Designing a nanobody against a conger eel galectin

The target is a galectin, a sugar-binding protein, from the eel Conger conger. The site spans strands bearing its Tyr91 and Glu101 and neighboring loops, including Thr86 to Thr88.

Target sequence: MTVEFKNMSFKSGMELKVTGSPNKNASRFVIEVRESDENIALHFTPTFCGVIIMNSMKDGVWGEEVRSSHFPYQCLQEFVVTITFTDTAFYINLHDGHMLEFPNRLQKMRYDFIKIFDDVKVNGMDMK

Starting nanobody: QVQLVESGGGLVQPGGSLRLSCVASGFTVSTYSMNWFRQAPGKEREFVAGVLSISGITYYADSVKGRFTVSRDDAKNTVYLQMNSLKPEDTGVYYCKRDGRRNLPPLWGQGTQVTVSS

A model of the two together, with the target as the first chain:
Amino acid sequence: MTVEFKNMSFKSGMELKVTGSPNKNASRFVIEVRESDENIALHFTPTFCGVIIMNSMKDGVWGEEVRSSHFPYQCLQEFVVTITFTDTAFYINLHDGHMLEFPNRLQKMRYDFIKIFDDVKVNGMDMK
Amino acid sequence: QVQLVESGGGLVQPGGSLRLSCVASGFTVSTYSMNWFRQAPGKEREFVAGVLSISGITYYADSVKGRFTVSRDDAKNTVYLQMNSLKPEDTGVYYCKRDGRRNLPPLWGQGTQVTVSS
């Protein structure tokens, strides 16, 4: 499934809440906070081998991965991911209350594009 | 009260080294992402280096990568910036920052002057 949200005006200090369910036999799902197709501030990827992989893309070039072995997702089970950010870091609250951190390498205070794709059904998105 | 105090700035020759310290009071540094910024005369503050809270992962501006190292001493509640191979372009006021969160604004120190003179 691919869902794109354009013109979102996701600003530092706001909270992005994504509610979804991983597909049956999911391999991975992805949540991206983007400036453009070649500039991705956060590429957040739970992989169902049990690792969460995070990265960024600047001018079409992937940066250094950050990995976490804390993996609270199950196929067909609804999750909630909450994302906030500052000029220097993203803060991602996982379904079970555990928080991950990732550098805001693009250092923007606003991102207009959200993309959610691969082995997931999007049940809702809220931004406050 | 809650504050950040930078020290260790000074005048240094090109190619020299300095170590900056940022001592935190009123909160525990390891529970926040901590950053160094700098500001040259007539320019905006720019990011230099950061350390994530629990993971301790460090990250750097391209202009300082390989020359600067950020670190954290939790026992002393202090963040350091080791600056090696200094260049005139590194001249500026260096600020320590506690990153903000929802409903918590960023906290800035007063800054320490670094001058790299040719």
């Amino acid at each position: 499934m691919t869902v794109e949200f354009k013109n979102m005006s996701f600003k530092s200090g706001m909270e992005l809440k994504v509610t979804g369910s991983p597909n049956k036999n999911a391999s991975r799902f992805v949540i991206e906070v983007r400036e453009s197709d070649e500039n991705i501030a956060l590429h957040f990827t739970p992989t169902f081998c049990g690792v969460i992989i995070m990265n960024s893309m600047k001018d079409g070039v992937w940066g250094e991965e950050v990995r976490s072995s804390h993996f609270p997702y199950q196929c067909l089970q609804e999750f909630v991911v909450t994302i906030t950010f500052t000029d220097t870091a993203f803060y991602i609250n996982l379904h079970d209350g555990h928080m991950l951190e990732f550098p805001n390498r693009l250092q923007k205070m606003r991102y207009d594009f959200i993309k959610i794709f691969d082995d997931v059904k999007v049940n809702g998105m809220d931004m406050k | 009260q809650v504050q950040l105090v930078e020290s260790g700035g000074g005048l240094v020759q090109p190619g020299g080294s300095l170590r900056l310290s940022c001592v935190a009071s009123g909160f525990t540094v390891s529970t926040y992402s901590m950053n160094w910024f700098r500001q040259a005369p007539g320019k905006e503050r720019e990011f230099v280096a950061g350390v994530l809270s629990i993971s301790g992962i460090t990250y750097y501006a391209d202009s300082v990568k390989g020359r600067f190292t950020v670190s954290r001493d939790d026992a002393k509640n202090t963040v350091y910036l080791q600056m090696n191979s200094l260049k005139p372009e590194d001249t500026g006021v260096y600020y320590c920052k506690r990153d903000g969160r929802r409903n918590l604004p960023p906290l800035w120190g007063q800054g320490t002057q670094v001058t790299v003179s040719s």

Residues are numbered sequentially, not by an antibody scheme, and all mutations are in the nanobody. Every structure and binding outcome here is computed, not measured.

1. The variant has arginine in place of CDR2's Leu52, which packs against target Glu101 and Pro103. In CDR3, proline replaces Asp99, which hydrogen-bonds to target Thr86, Thr88 and Tyr91, and glutamine replaces Arg102, which pairs with target Glu15. It is a poorer predicted binder than the start, with no reliable placement. Lost polar contacts may contribute, but no mutation can be singled out.

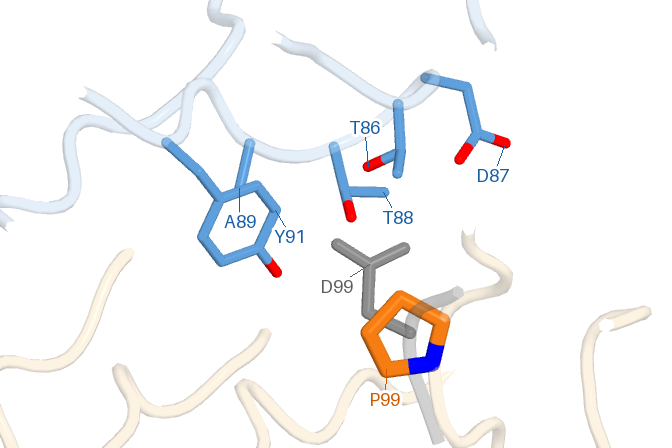
Proline in place of Asp99, overlaid on the earlier pose near target Thr86, Thr88 and Tyr91, with the old side chain gray, the new orange and target residues blue. Only one of the repeated predictions is pictured each time, with dashes for its possible hydrogen bonds; a bond that most other predictions lack is treated as absent in the text.

2. In CDR3, serine takes the place of Lys97, salt-bridged to target Asp87, and histidine that of Gly100, which grazes target Thr86 and Tyr91. The pair is computed to be unfavorable, and the pose is uncertain. Losing the salt bridge or crowding the loop could explain this.

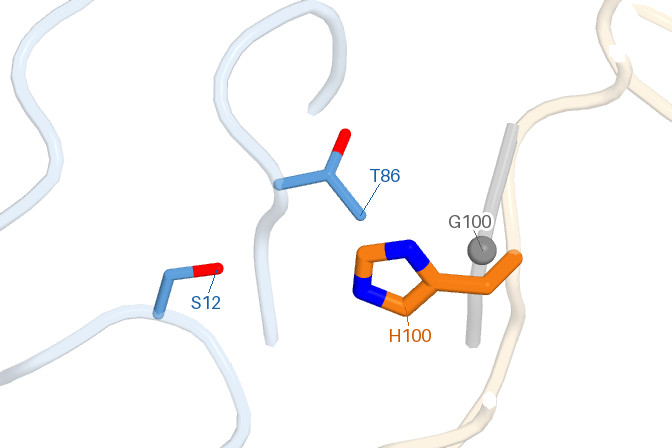
Histidine in place of Gly100, near target Ser12 and Thr86.

3. Asparagine alone goes in place of Gly100, at the edge of the interface. Predicted binding is essentially unchanged, and the start remains the running best. Asn100 only brushes target Thr86, apparently adding little.

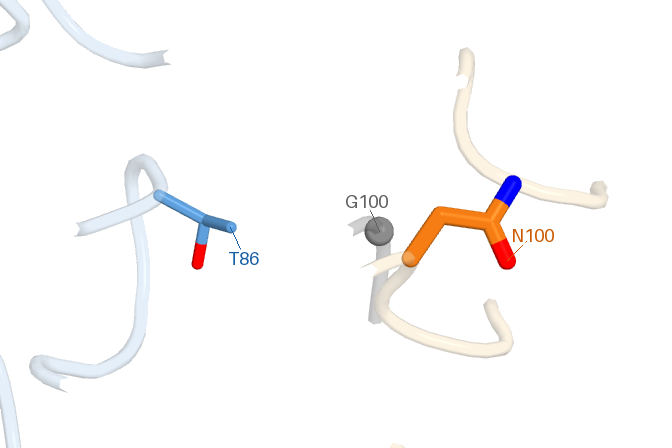
Asparagine in place of Gly100, beside target Thr86.

4. Asparagine at 100 returns with two CDR2 mutations: glutamine in place of Ile54, which skims target Glu101, and tryptophan in place of Tyr59, which hydrogen-bonds to the target's Thr88 backbone and rests on its Pro103. This variant is a better predicted binder and becomes the running best. Gln54 packs against target Glu101 and forms a backbone hydrogen bond with it, while Trp59 covers target Thr88, Pro103, Asn104, Arg105 and Gln107. Since Asn100 alone was neutral, the CDR2 pair probably supplies the gain.

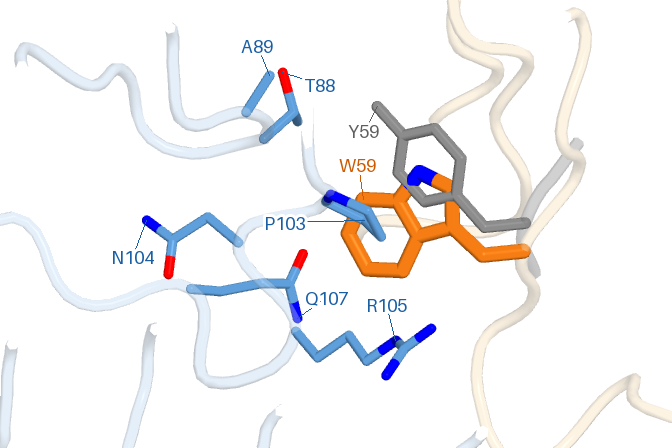
Tryptophan in place of Tyr59, with target Thr88, Pro103 and Gln107.

5. Valine stands in place of CDR1's Ser33, which hydrogen-bonds to target Glu101. The mutation is computed to be strongly favorable and is carried forward. Val33 packs against target Ala89, Tyr91 and Glu101, although the binder's Trp59 loses touch with target Asn104 and Arg105. Covering a methyl group and an aromatic ring with a nonpolar side chain seems worth more than the hydroxyl's bond.

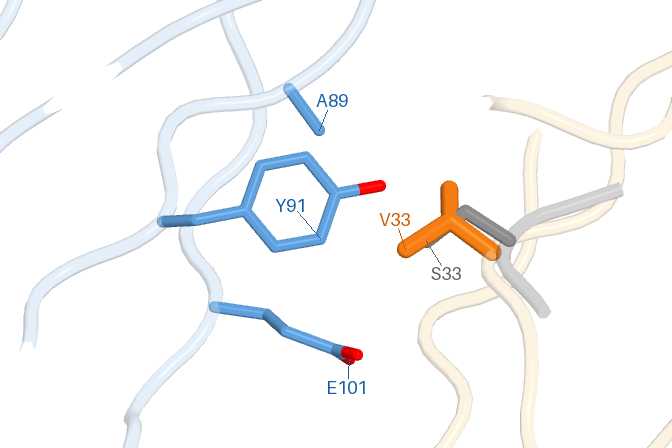
Valine in place of Ser33, with target Ala89, Tyr91 and Glu101.

6. Histidine is put in place of CDR1's Asn35, which hydrogen-bonds to and packs against target Thr88. The result is a much poorer predicted binder, lacking a dependable pose. The ring may be too bulky to reproduce the amide's fit.

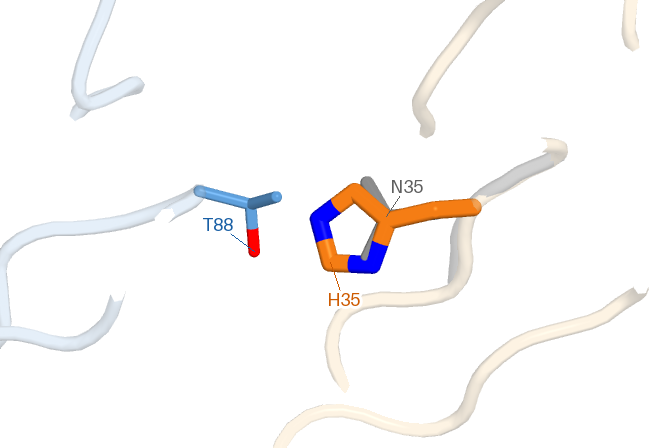
Histidine in place of Asn35, beside target Thr88.

7. This variant has alanine in place of CDR2's Ser53, hydrogen-bonded to target Glu101, and glutamate in place of Asp99, the partner of target Thr86, Thr88 and Tyr91. Together they are computed to be highly unfavorable, with no convincing placement. Glutamate keeps the charge but may overreach its partners, while alanine lacks serine's hydroxyl; either could matter.

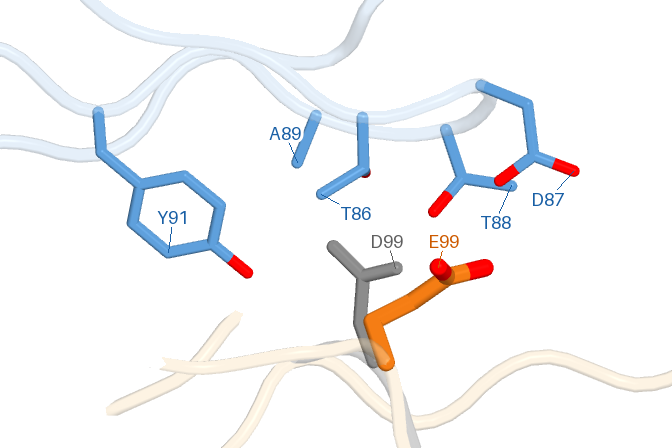
Glutamate in place of Asp99, overlaid on the earlier pose near target Thr86, Thr88 and Tyr91.

8. Arginine replaces Asn35, which bonds to target Thr88, and serine replaces Lys97, which pairs with target Asp87. The variant is a far poorer predicted binder, and its position is unresolved. Arginine, like histidine, may not fit at 35, though the missing salt bridge could also be responsible.

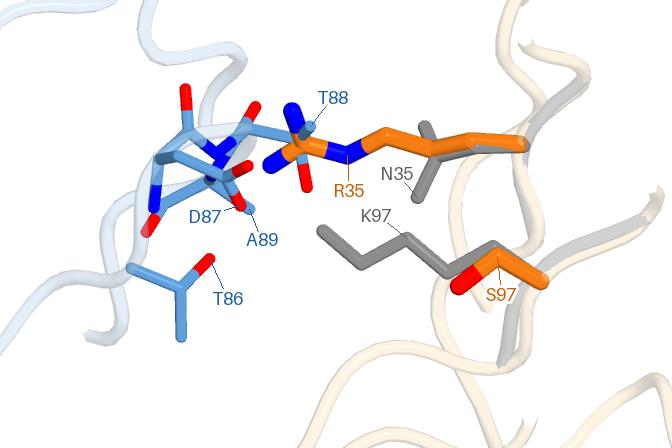
Arginine in place of Asn35 and serine in place of Lys97, overlaid on the earlier pose near target Asp87 and Thr88.

9. Glycine goes in place of Gln54, which here contacts target Glu101 and hydrogen-bonds to the target's Met99 backbone. Tyrosine returns in place of Trp59, which lies on target Thr88 and Pro103. The combination is computed to be unfavorable. Tyr59 regains its original hydrogen bond, but Gly54 makes no lasting contact and the binder's Leu52 leaves target Pro103. Reduced CDR2 packing is a plausible cause.

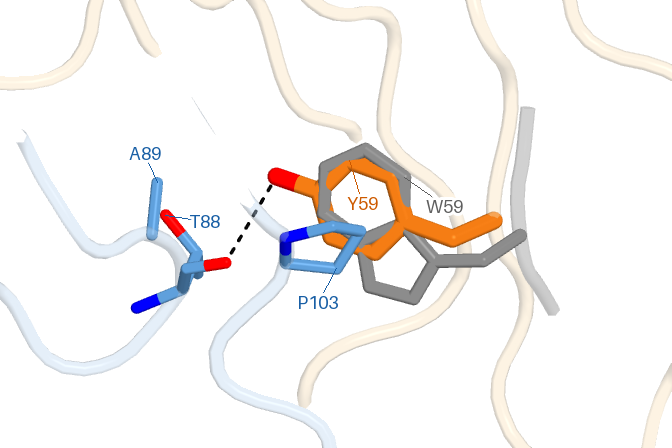
Tyrosine in place of Trp59, with target Thr88, Ala89 and Pro103.

10. Threonine replaces Val33, which sits against target Ala89, Tyr91 and Glu101; serine replaces the hydrogen-bonding Asp99; and alanine replaces CDR3's Asn103, which has no persistent target contact. A much poorer predicted binder results, without a trustworthy pose. Threonine makes a nonpolar contact more polar, and serine probably cannot span aspartate's partners, but their effects are inseparable here.

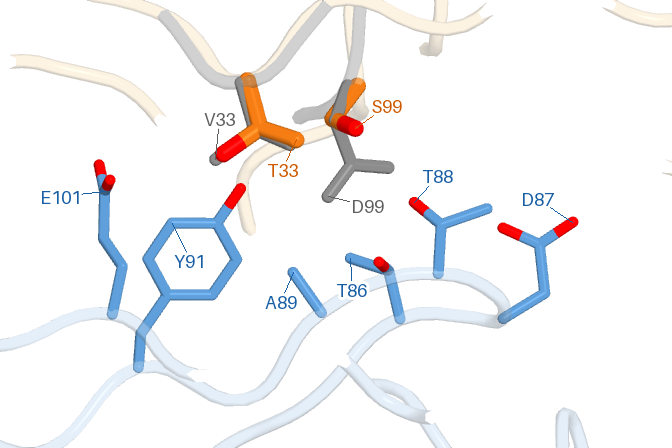
Serine in place of Asp99 and threonine in place of Val33, overlaid on the earlier pose near target Thr88, Tyr91 and Glu101.

11. The only mutation is tyrosine in place of Asp99, which bonds to target Thr86, Thr88 and Tyr91 but lies near the like-charged target Asp87. It is computed to be very unfavorable and leaves the pose in doubt. The compact carboxylate's hydrogen bonds apparently outweigh any repulsion, and a large ring may also clash.

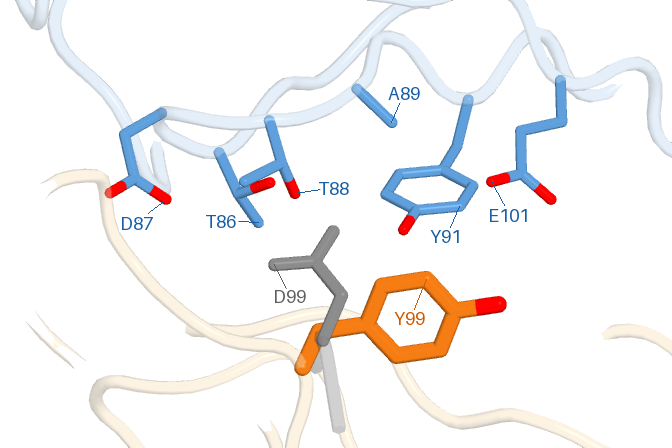
Tyrosine in place of Asp99, near target Thr86, Asp87, Thr88 and Tyr91.

12. Methionine takes the place of Val33, on target Ala89, Tyr91 and Glu101, and tyrosine that of Leu52, on target Glu101 and Pro103. This is a far poorer predicted binder, with no settled placement. Both side chains grow, so one or both may overfill the space around target Glu101.

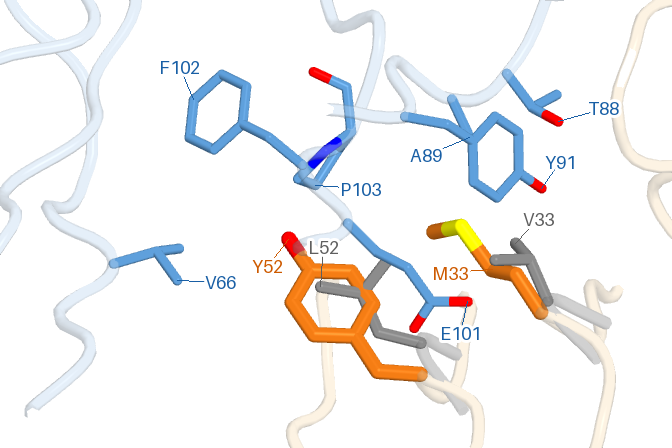
Methionine in place of Val33 and tyrosine in place of Leu52, near target Tyr91, Glu101 and Pro103.

13. The variant carries valine in place of CDR2's Ile57, which touches target Val66, and tryptophan in place of CDR3's Arg101, which has no stable target contact. The pair is computed to be favorable, giving a new running best. Val57 keeps the Val66 contact, while Trp101 lies against target Thr84, Tyr91 and Met99. Burial of this largely nonpolar patch is the likelier explanation, though neither mutation is tested alone.

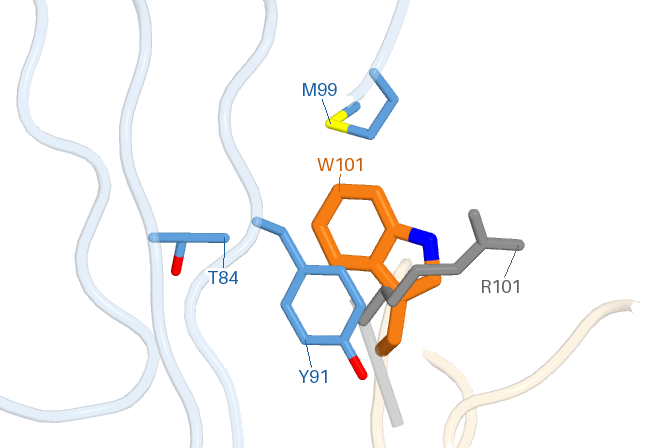
Tryptophan in place of Arg101, with target Thr84, Tyr91 and Met99.

14. Serine replaces Trp59, on target Thr88 and Pro103; glycine replaces the hydrogen-bonding Asp99; and tyrosine replaces Trp101, on target Thr84, Tyr91 and Met99. The variant is a much poorer predicted binder and cannot be placed reliably. It probably loses both packing and polar anchoring.

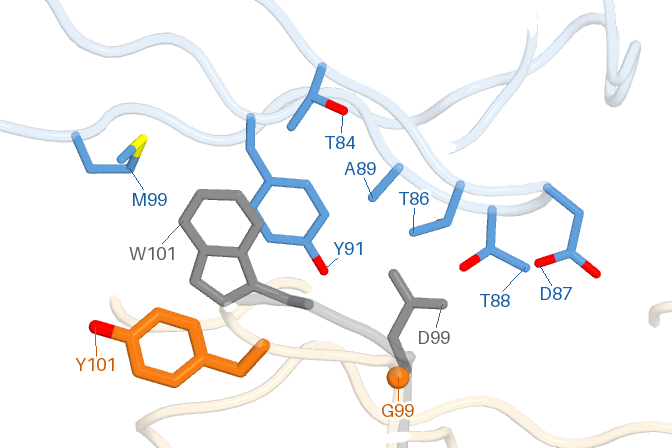
Glycine in place of Asp99 and tyrosine in place of Trp101, overlaid on the earlier pose near target Thr86, Tyr91 and Met99.

15. Tyrosine is again put in place of Asp99, still bonded to target Thr86, Thr88 and Tyr91, now with the binder's Trp101 alongside. Once more it is computed to be strongly unfavorable, with an uncertain pose. The added packing apparently cannot compensate for losing the aspartate.

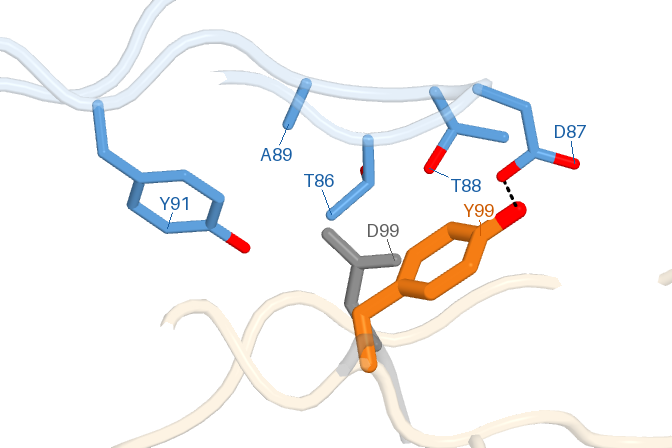
Tyrosine in place of Asp99, with target Thr86, Thr88 and Tyr91.

Variant 13 is the overall best, a far better predicted binder than the start, with a confidently modelled interface. It carries Val33, Gln54, Val57, Trp59, Asn100 and Trp101.

Final nanobody: QVQLVESGGGLVQPGGSLRLSCVASGFTVSTYVMNWFRQAPGKEREFVAGVLSQSGVTWYADSVKGRFTVSRDDAKNTVYLQMNSLKPEDTGVYYCKRDNWRNLPPLWGQGTQVTVSS

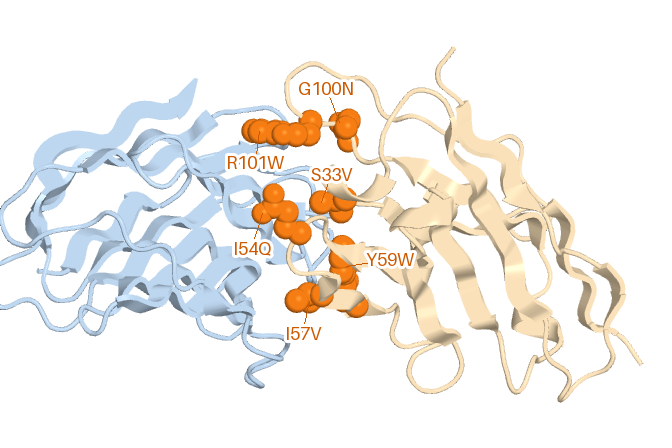
The final complex, with the target pale blue, the binder pale orange and side chains that differ from the start as orange spheres.

The predictions favor a precise polar center flanked by nonpolar packing. The clearest preferences are aspartate at 99 for target Thr86, Thr88 and Tyr91, asparagine at 35 for target Thr88, and compact valine at 33 against target Ala89 and Tyr91. Evidence from combined mutations supports tryptophan at 59 over target Pro103 and at 101 over target Thr84, Tyr91 and Met99, and retaining Leu52 and Ser53 at target Glu101 and Lys97 opposite target Asp87. The predictions disfavor replacing Asp99, enlarging Asn35 and, less certainly, adding bulk at 33 or 52.